# Changes to a nanobody modelled against a Bacteroidota ATPase

The target is an ATPase from a Bacteroidota bacterium, possibly a single domain of it.

Target sequence: MGTIKQEHFIKAPAEDIYNALVNPFAIELWSGYPARMSEEEGSEFEIWEGDIAGRNLKFEKNRMIQQEWYFGEQEESSVVTIWLYKEKKGTRIKLEHTHVPDSEMEEMEKGWKRYYFDALKHYFEE

Starting nanobody (VHH), numbered sequentially along the chain: QVQLQESGGGLVQAGGSLRLSCAASGSISDLKSMGWYRQAPGKQRELVAVIRLMIIIYADSVKGRFTISRDNAKNTVYLQMDSLRPEDTAVYYCNARELYQIGVEYWGQGTQVTVSS

Folding the sequences together gives this model.
Amino acid sequence: MGTIKQEHFIKAPAEDIYNALVNPFAIELWSGYPARMSEEEGSEFEIWEGDIAGRNLKFEKNRMIQQEWYFGEQEESSVVTIWLYKEKKGTRIKLEHTHVPDSEMEEMEKGWKRYYFDALKHYFEE
Amino acid sequence: QVQLQESGGGLVQAGGSLRLSCAASGSISDLKSMGWYRQAPGKQRELVAVIRLMIIIYADSVKGRFTISRDNAKNTVYLQMDSLRPEDTAVYYCNARELYQIGVEYWGQGTQVTVSS
């Protein structure tokens, strides 16, 4: 089991980025796929045709999103936390993803950058 | 159009190892997944291993013996096959699916893997 930590910066308001993470219509626009998502603690979600699925744990409006991501049978829940920090020219984003299976670590680290945050950056900055 | 070219198949004794490669070429934009299926004579094509976005999926029959990996710089996916069994004998096909064009996928021509007892 491992922990992934990343930091990203997107030239967009934190409010717009937060909406893009919890609004299924916005998720479809940046991800390219219909999503099942709601801003409700305890709700289940699916993105990319269920390749990423889980349960929402906690929300702090425009500041933080916390989710459990499903990896099949695990003793420890895998938890994703995304913090948004307002800055003058955009938003600083901190990611922490705990209890990632060791076999998934390399692809998960690369995928957060390539498929998640680079896509989100492209959506806002293009 | 994406073209997939497999290599690395062959004849090997049971307990041996092979490494398959699949190189993607052509108009490569973004692929959601790359991976391997296999088809033995008289059987349906079945999933072996796939890398989809940031997750890896293995068929139960190959877990712990086969390892899939990807080199994004070369647009190449690999299948390391260890502890091979006669039951692994099949044509192995590379498969890829488009990220932004839902339902669009590509198949390689296949490479024969034969495991003798």

Every structure and binding outcome described here is a computational prediction, not a measurement.

## The binder's CDR loops

The first mutant combines I56→F in CDR2 with L99→R in CDR3, and its predicted binding is weaker than that of the starting design. One change adds an aromatic ring, and the other replaces a hydrophobic side chain with a charged one. Neither design is placed reliably on the target, so contacts cannot explain the difference. The starting design remains the best design so far.

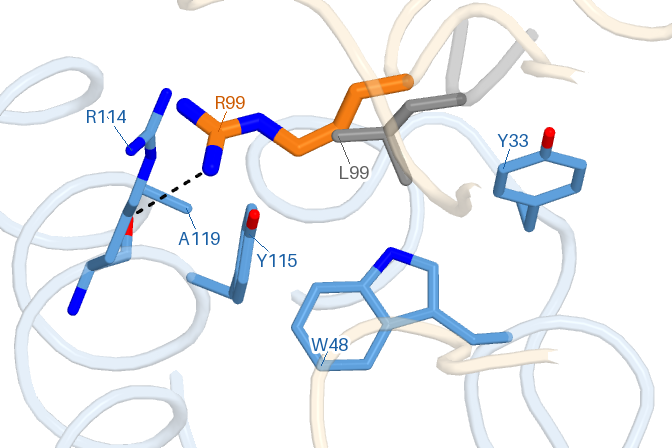
Binder change L99→R near target Y33, W48, R114, Y115 and A119, with the old side chain in gray, the new one in orange and target residues in blue. The close-ups each come from a single predicted structure, whose polar contacts are dashed; the text goes by what most predictions agree on, which may be fewer bonds.

With K32→Y in CDR1 and M54→F in CDR2, the modelled interaction gets weaker. Aromatic rings replace two flexible side chains, and a positive charge disappears. The binding geometry stays uncertain, and neither change is kept.

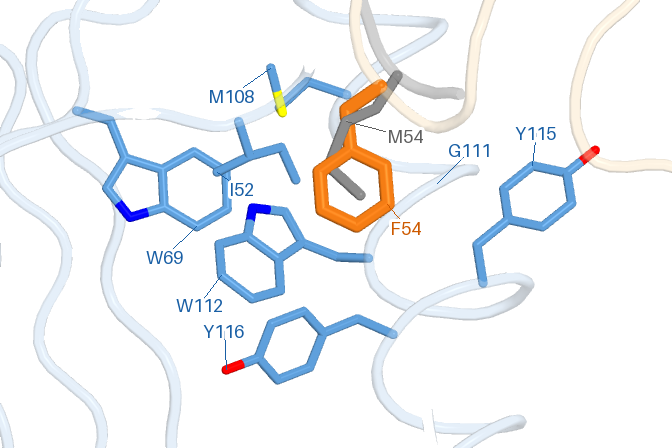
Binder change M54→F with target I52, W69, M108, G111, W112, Y115 and Y116.

Pairing K32→R with L53→Y in CDR2 gives weaker predicted binding. Arginine preserves the charge of lysine in a broader group, while tyrosine is larger and more polar than leucine. No dependable contacts show which difference matters, and the pair is dropped.

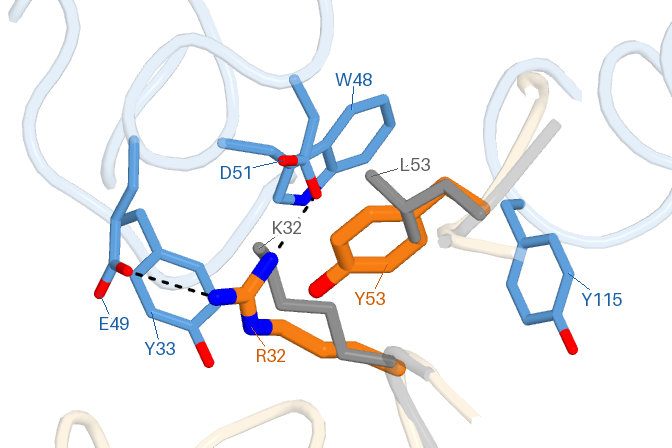
Binder changes K32→R and L53→Y beside target Y33, W48, E49, D51 and Y115.

The mutant carrying K32→N and, in CDR2, R52→K is also predicted to bind more weakly. It loses the charge at position 32 and keeps that at 52, though with fewer hydrogen-bond donors. Its placement is unresolved, and both original residues stay.

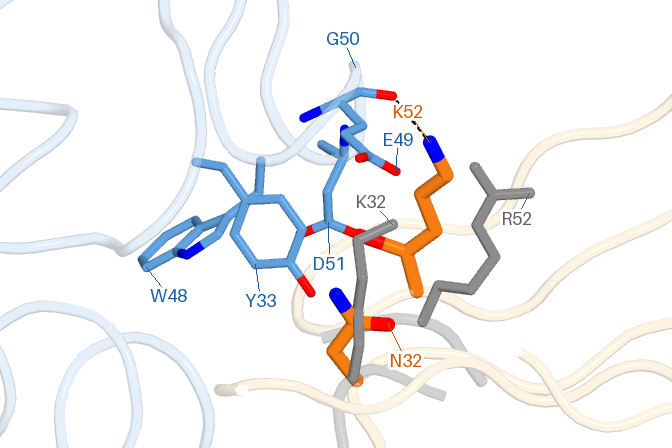
Binder changes K32→N and R52→K with target Y33, W48, E49, G50 and D51.

When I55→L in CDR2 accompanies Y100→K in CDR3, the modelled interaction weakens. Leucine only shifts the branch point of a hydrophobic side chain, whereas lysine exchanges a ring for a charged chain. Their effects cannot be separated, no clear interface emerges, and both are discarded.

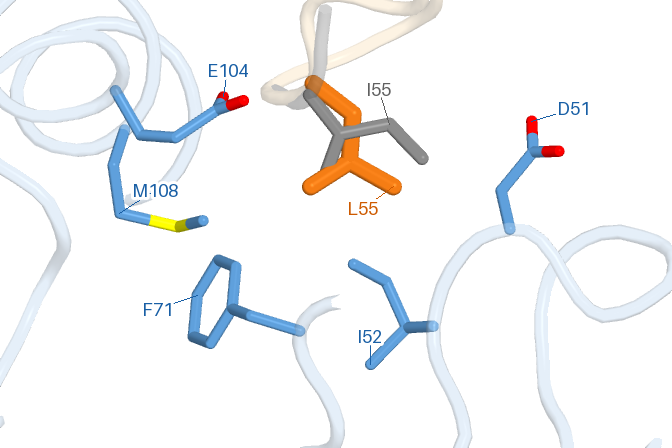
Binder change I55→L among target D51, I52, F71, E104 and M108.

Y100→F alone makes predicted binding weaker. Only the tyrosine hydroxyl is removed, which suggests that this group is useful, but the models are too uncertain to identify a partner for it. Y100 is retained.

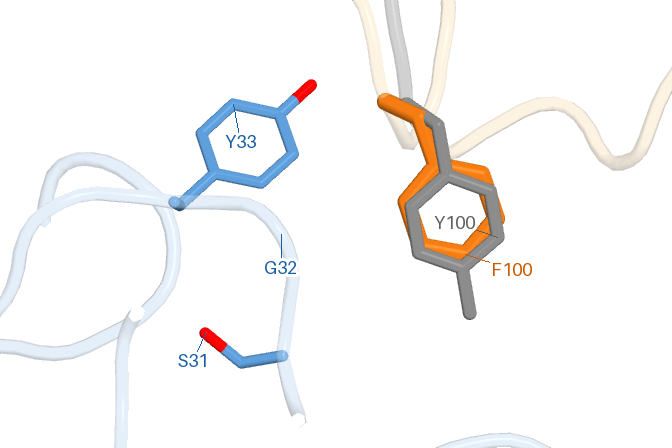
Binder change Y100→F next to target S31, G32 and Y33.

After I56→V, predicted binding is essentially unchanged. Valine keeps the branching of isoleucine with one carbon fewer, and that carbon appears to matter little in a binder still lacking a defined position. The change is not adopted.

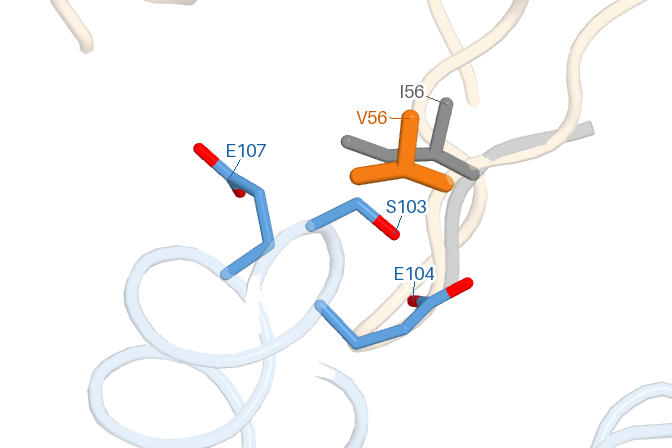
Binder change I56→V alongside target S103, E104 and E107.

The single change R52→F weakens the modelled interaction. Phenylalanine has neither the charge nor the hydrogen-bond donors of arginine, a plausible cost, although no reliable contacts are available to confirm it. R52 stays.

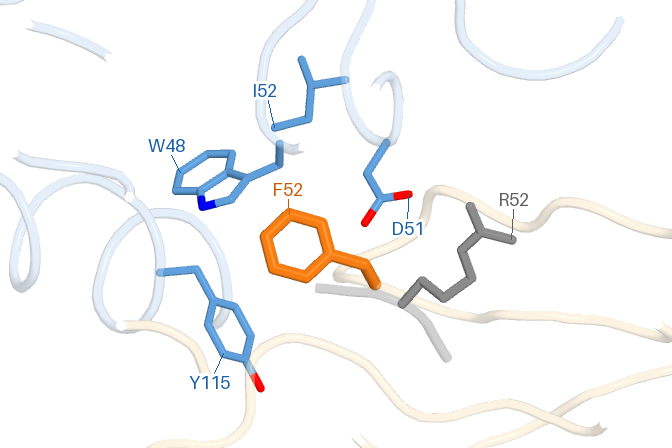
Binder change R52→F with target W48, D51, I52 and Y115.

Predicted binding is weaker for L53→F together with I102→L in CDR3. Both positions remain hydrophobic, so size or shape may be responsible, but the docking is too ambiguous to tell. Neither change is carried forward.

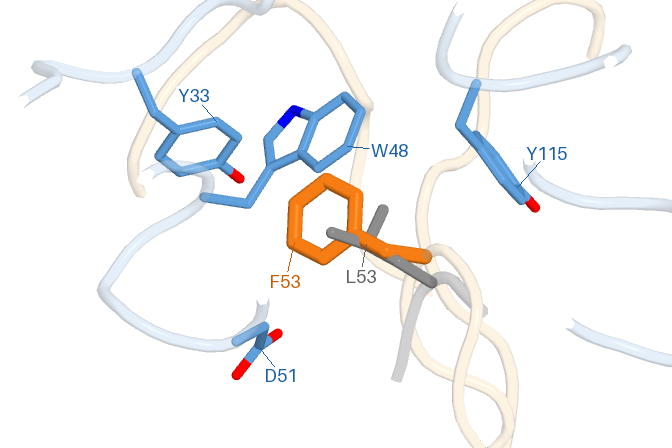
Binder change L53→F near target Y33, W48, D51 and Y115.

Combining K32→V with L99→F yields a weaker modelled interaction. A short nonpolar side chain replaces the lysine, and CDR3 gains a ring. Again there is no trustworthy arrangement to interpret, and the starting design is still the best design so far.

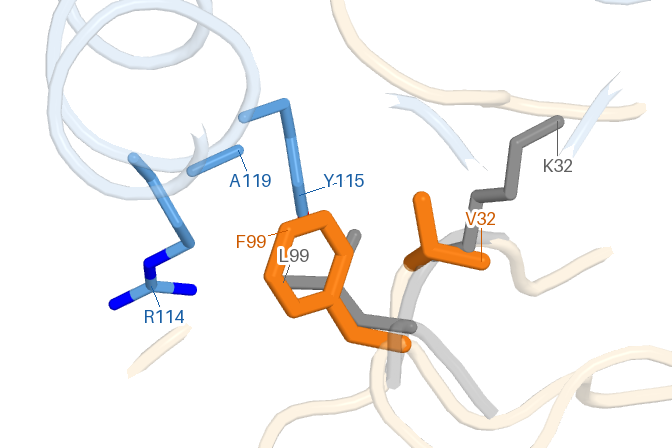
Binder changes L99→F and K32→V with target R114, Y115 and A119, the old binder being superimposed on the new pose.

## CDR2 and target D51

With I55→T, predicted binding is much stronger. The binder now takes up a defined position, in which T55 forms a hydrogen bond to the backbone of target D51, a strand residue. Threonine is branched like isoleucine but is smaller and carries a hydroxyl. The likely explanation is that this site rewards a side chain able to pair with a polar backbone group, which neither isoleucine nor the leucine tried earlier can do. This mutant becomes the best design so far.

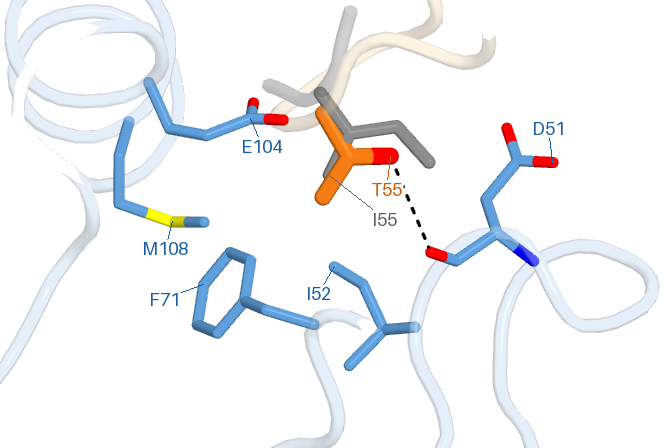
Binder change I55→T with target D51, I52, F71, E104 and M108.

## CDR1 and CDR3 at target Y115 and Y33

Adding S29→D in CDR1 and I102→K in CDR3 makes the modelled interaction stronger. Binder S29 has no consistent partner, whereas D29 rests against target R114 and uses its own backbone to hydrogen-bond with target Y115. A negative charge may be welcome near that arginine, although no salt bridge between them is assigned.

At binder position 102, isoleucine lies against target Y33. Lysine preserves that contact and adds a hydrogen bond to the backbone of target G32, consistent with a side chain that offers both a hydrocarbon stem and a polar tip. Either change could account for the gain, and both enter the best design so far.

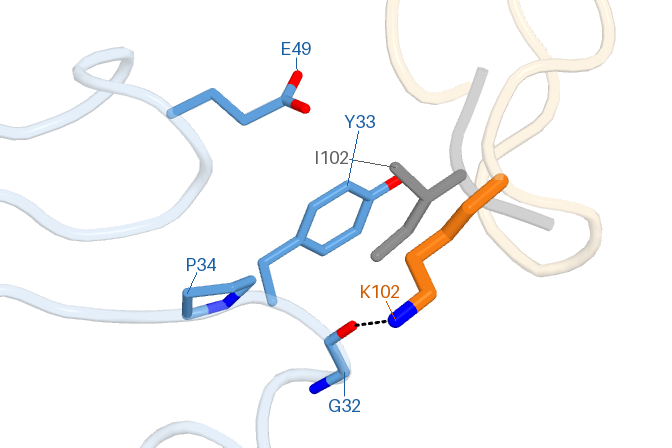
Binder change I102→K beside target G32, Y33, P34 and E49.

## CDR2 and the target's hydrophobic patch and helix

M54→F, now tested alone in the best design so far, gives weaker predicted binding. Binder M54 nestles among target W48, I52, W69, M108, G111 and W112. Phenylalanine keeps W48, I52, M108 and G111 but loses W69 and W112, meeting target Y115 and Y116 instead and forming a main-chain hydrogen bond with the backbone of M108.

The neighbouring binder residue T55 also shifts, giving up its hydrogen bond to target D51 and touching target F71 and E104. Flexible methionine seems to fit this patch in a way that a rigid ring cannot without displacing the loop. That reading is compatible with the earlier mutant containing F54, and M54 is kept.

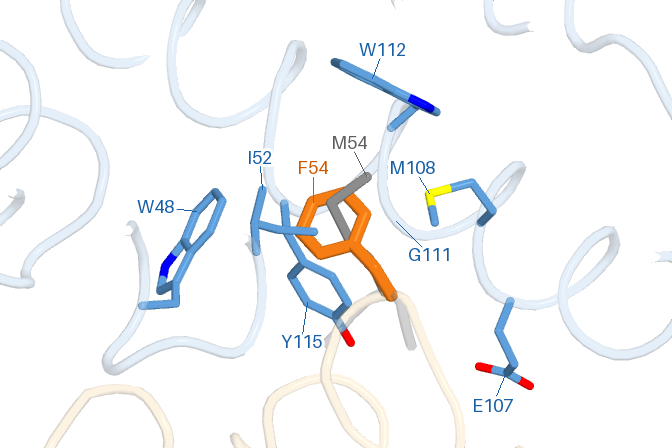
Binder change M54→F among target W48, I52, E107, M108, G111, W112 and Y115.

The modelled interaction gets stronger with I56→L. Both residues hydrogen-bond through their backbone to target E104, but isoleucine leans on target E107, while leucine lies against E104 itself. Leucine branches farther from the backbone than isoleucine or valine and may therefore sit more comfortably along this helix, though valine was tried only in the starting design. L56 joins the best design so far.

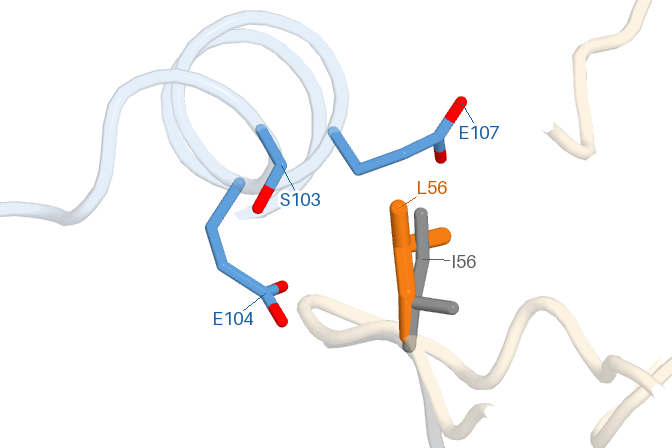
Binder change I56→L with target S103, E104 and E107.

## CDR1 and CDR3 at target R114 and G32

For the mutant with D30→N in CDR1 and K102→G in CDR3, predicted binding is much weaker. Binder D30 forms a salt bridge with target R114, while neutral N30 finds no lasting partner. Glycine at 102 has no side chain, and the contacts with target G32 and Y33 vanish.

The disruption spreads: binder D29 leaves target R114 and Y115, and binder K32 loses its salt bridge to target E49. New hydrogen bonds from binder L53, M54 and T55 to target D51 evidently do not compensate. The binder appears to lose its hold through both CDR1 and CDR3, but the share due to each change is unknown. Both are rejected.

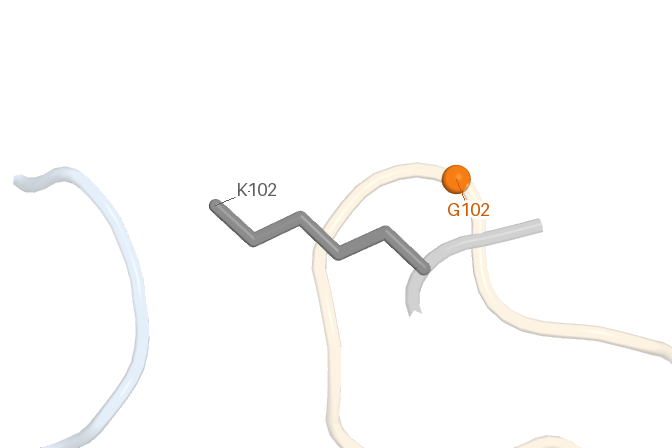
Binder change K102→G, with the old binder superimposed on the new pose and no target residue near enough to be drawn.

## The complete interface

The best design overall carries S29→D, I55→T, I56→L and I102→K. Its predicted binding is much stronger than that of the starting design, and its interface is modelled with moderate confidence.

Final sequence: QVQLQESGGGLVQAGGSLRLSCAASGSIDDLKSMGWYRQAPGKQRELVAVIRLMTLIYADSVKGRFTISRDNAKNTVYLQMDSLRPEDTAVYYCNARELYQKGVEYWGQGTQVTVSS

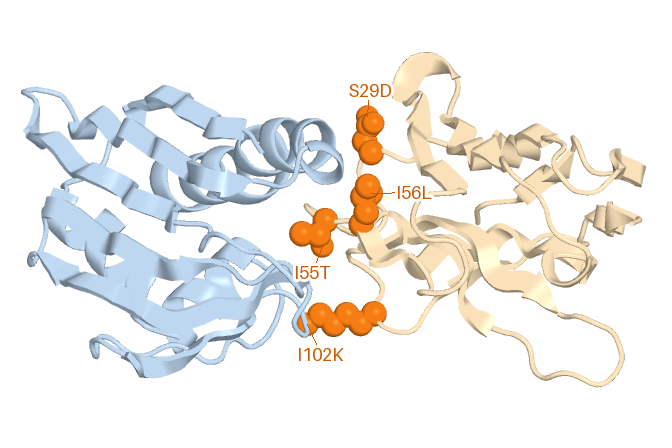
The whole final complex, with the target in pale blue, the binder in pale orange and side chains that differ from the start as orange spheres.

The predictions favor a hydrophobic centre in CDR2, with flexible M54 among target W48, I52, W69, M108 and W112, and L53 against target W48 and Y115. Beside it, they favor a small hydroxyl-bearing side chain at binder position 55 for the backbone of target D51, the most influential single change, and leucine at 56 against target E104.

Around that centre, the models pair opposite charges. Binder K32, R52 and R97 meet the acidic target pair E49 and D51, framework R70 meets target E107, and binder D30 meets target R114, with D29 alongside. In CDR3, binder L99 and K102 cover target Y33, and the lysine also reaches the backbone of target G32. These roles rest largely on modelled contacts and paired changes.

The predictions argue against phenylalanine at binder positions 52, 54 or 100, against returning to isoleucine at 55, and against removing the D30 charge and the K102 side chain together. Every mutant altering binder K32, L53 or L99 also has weaker predicted binding, but each carries a second change and lacks a reliable geometry, so the case for preserving those residues is more tentative.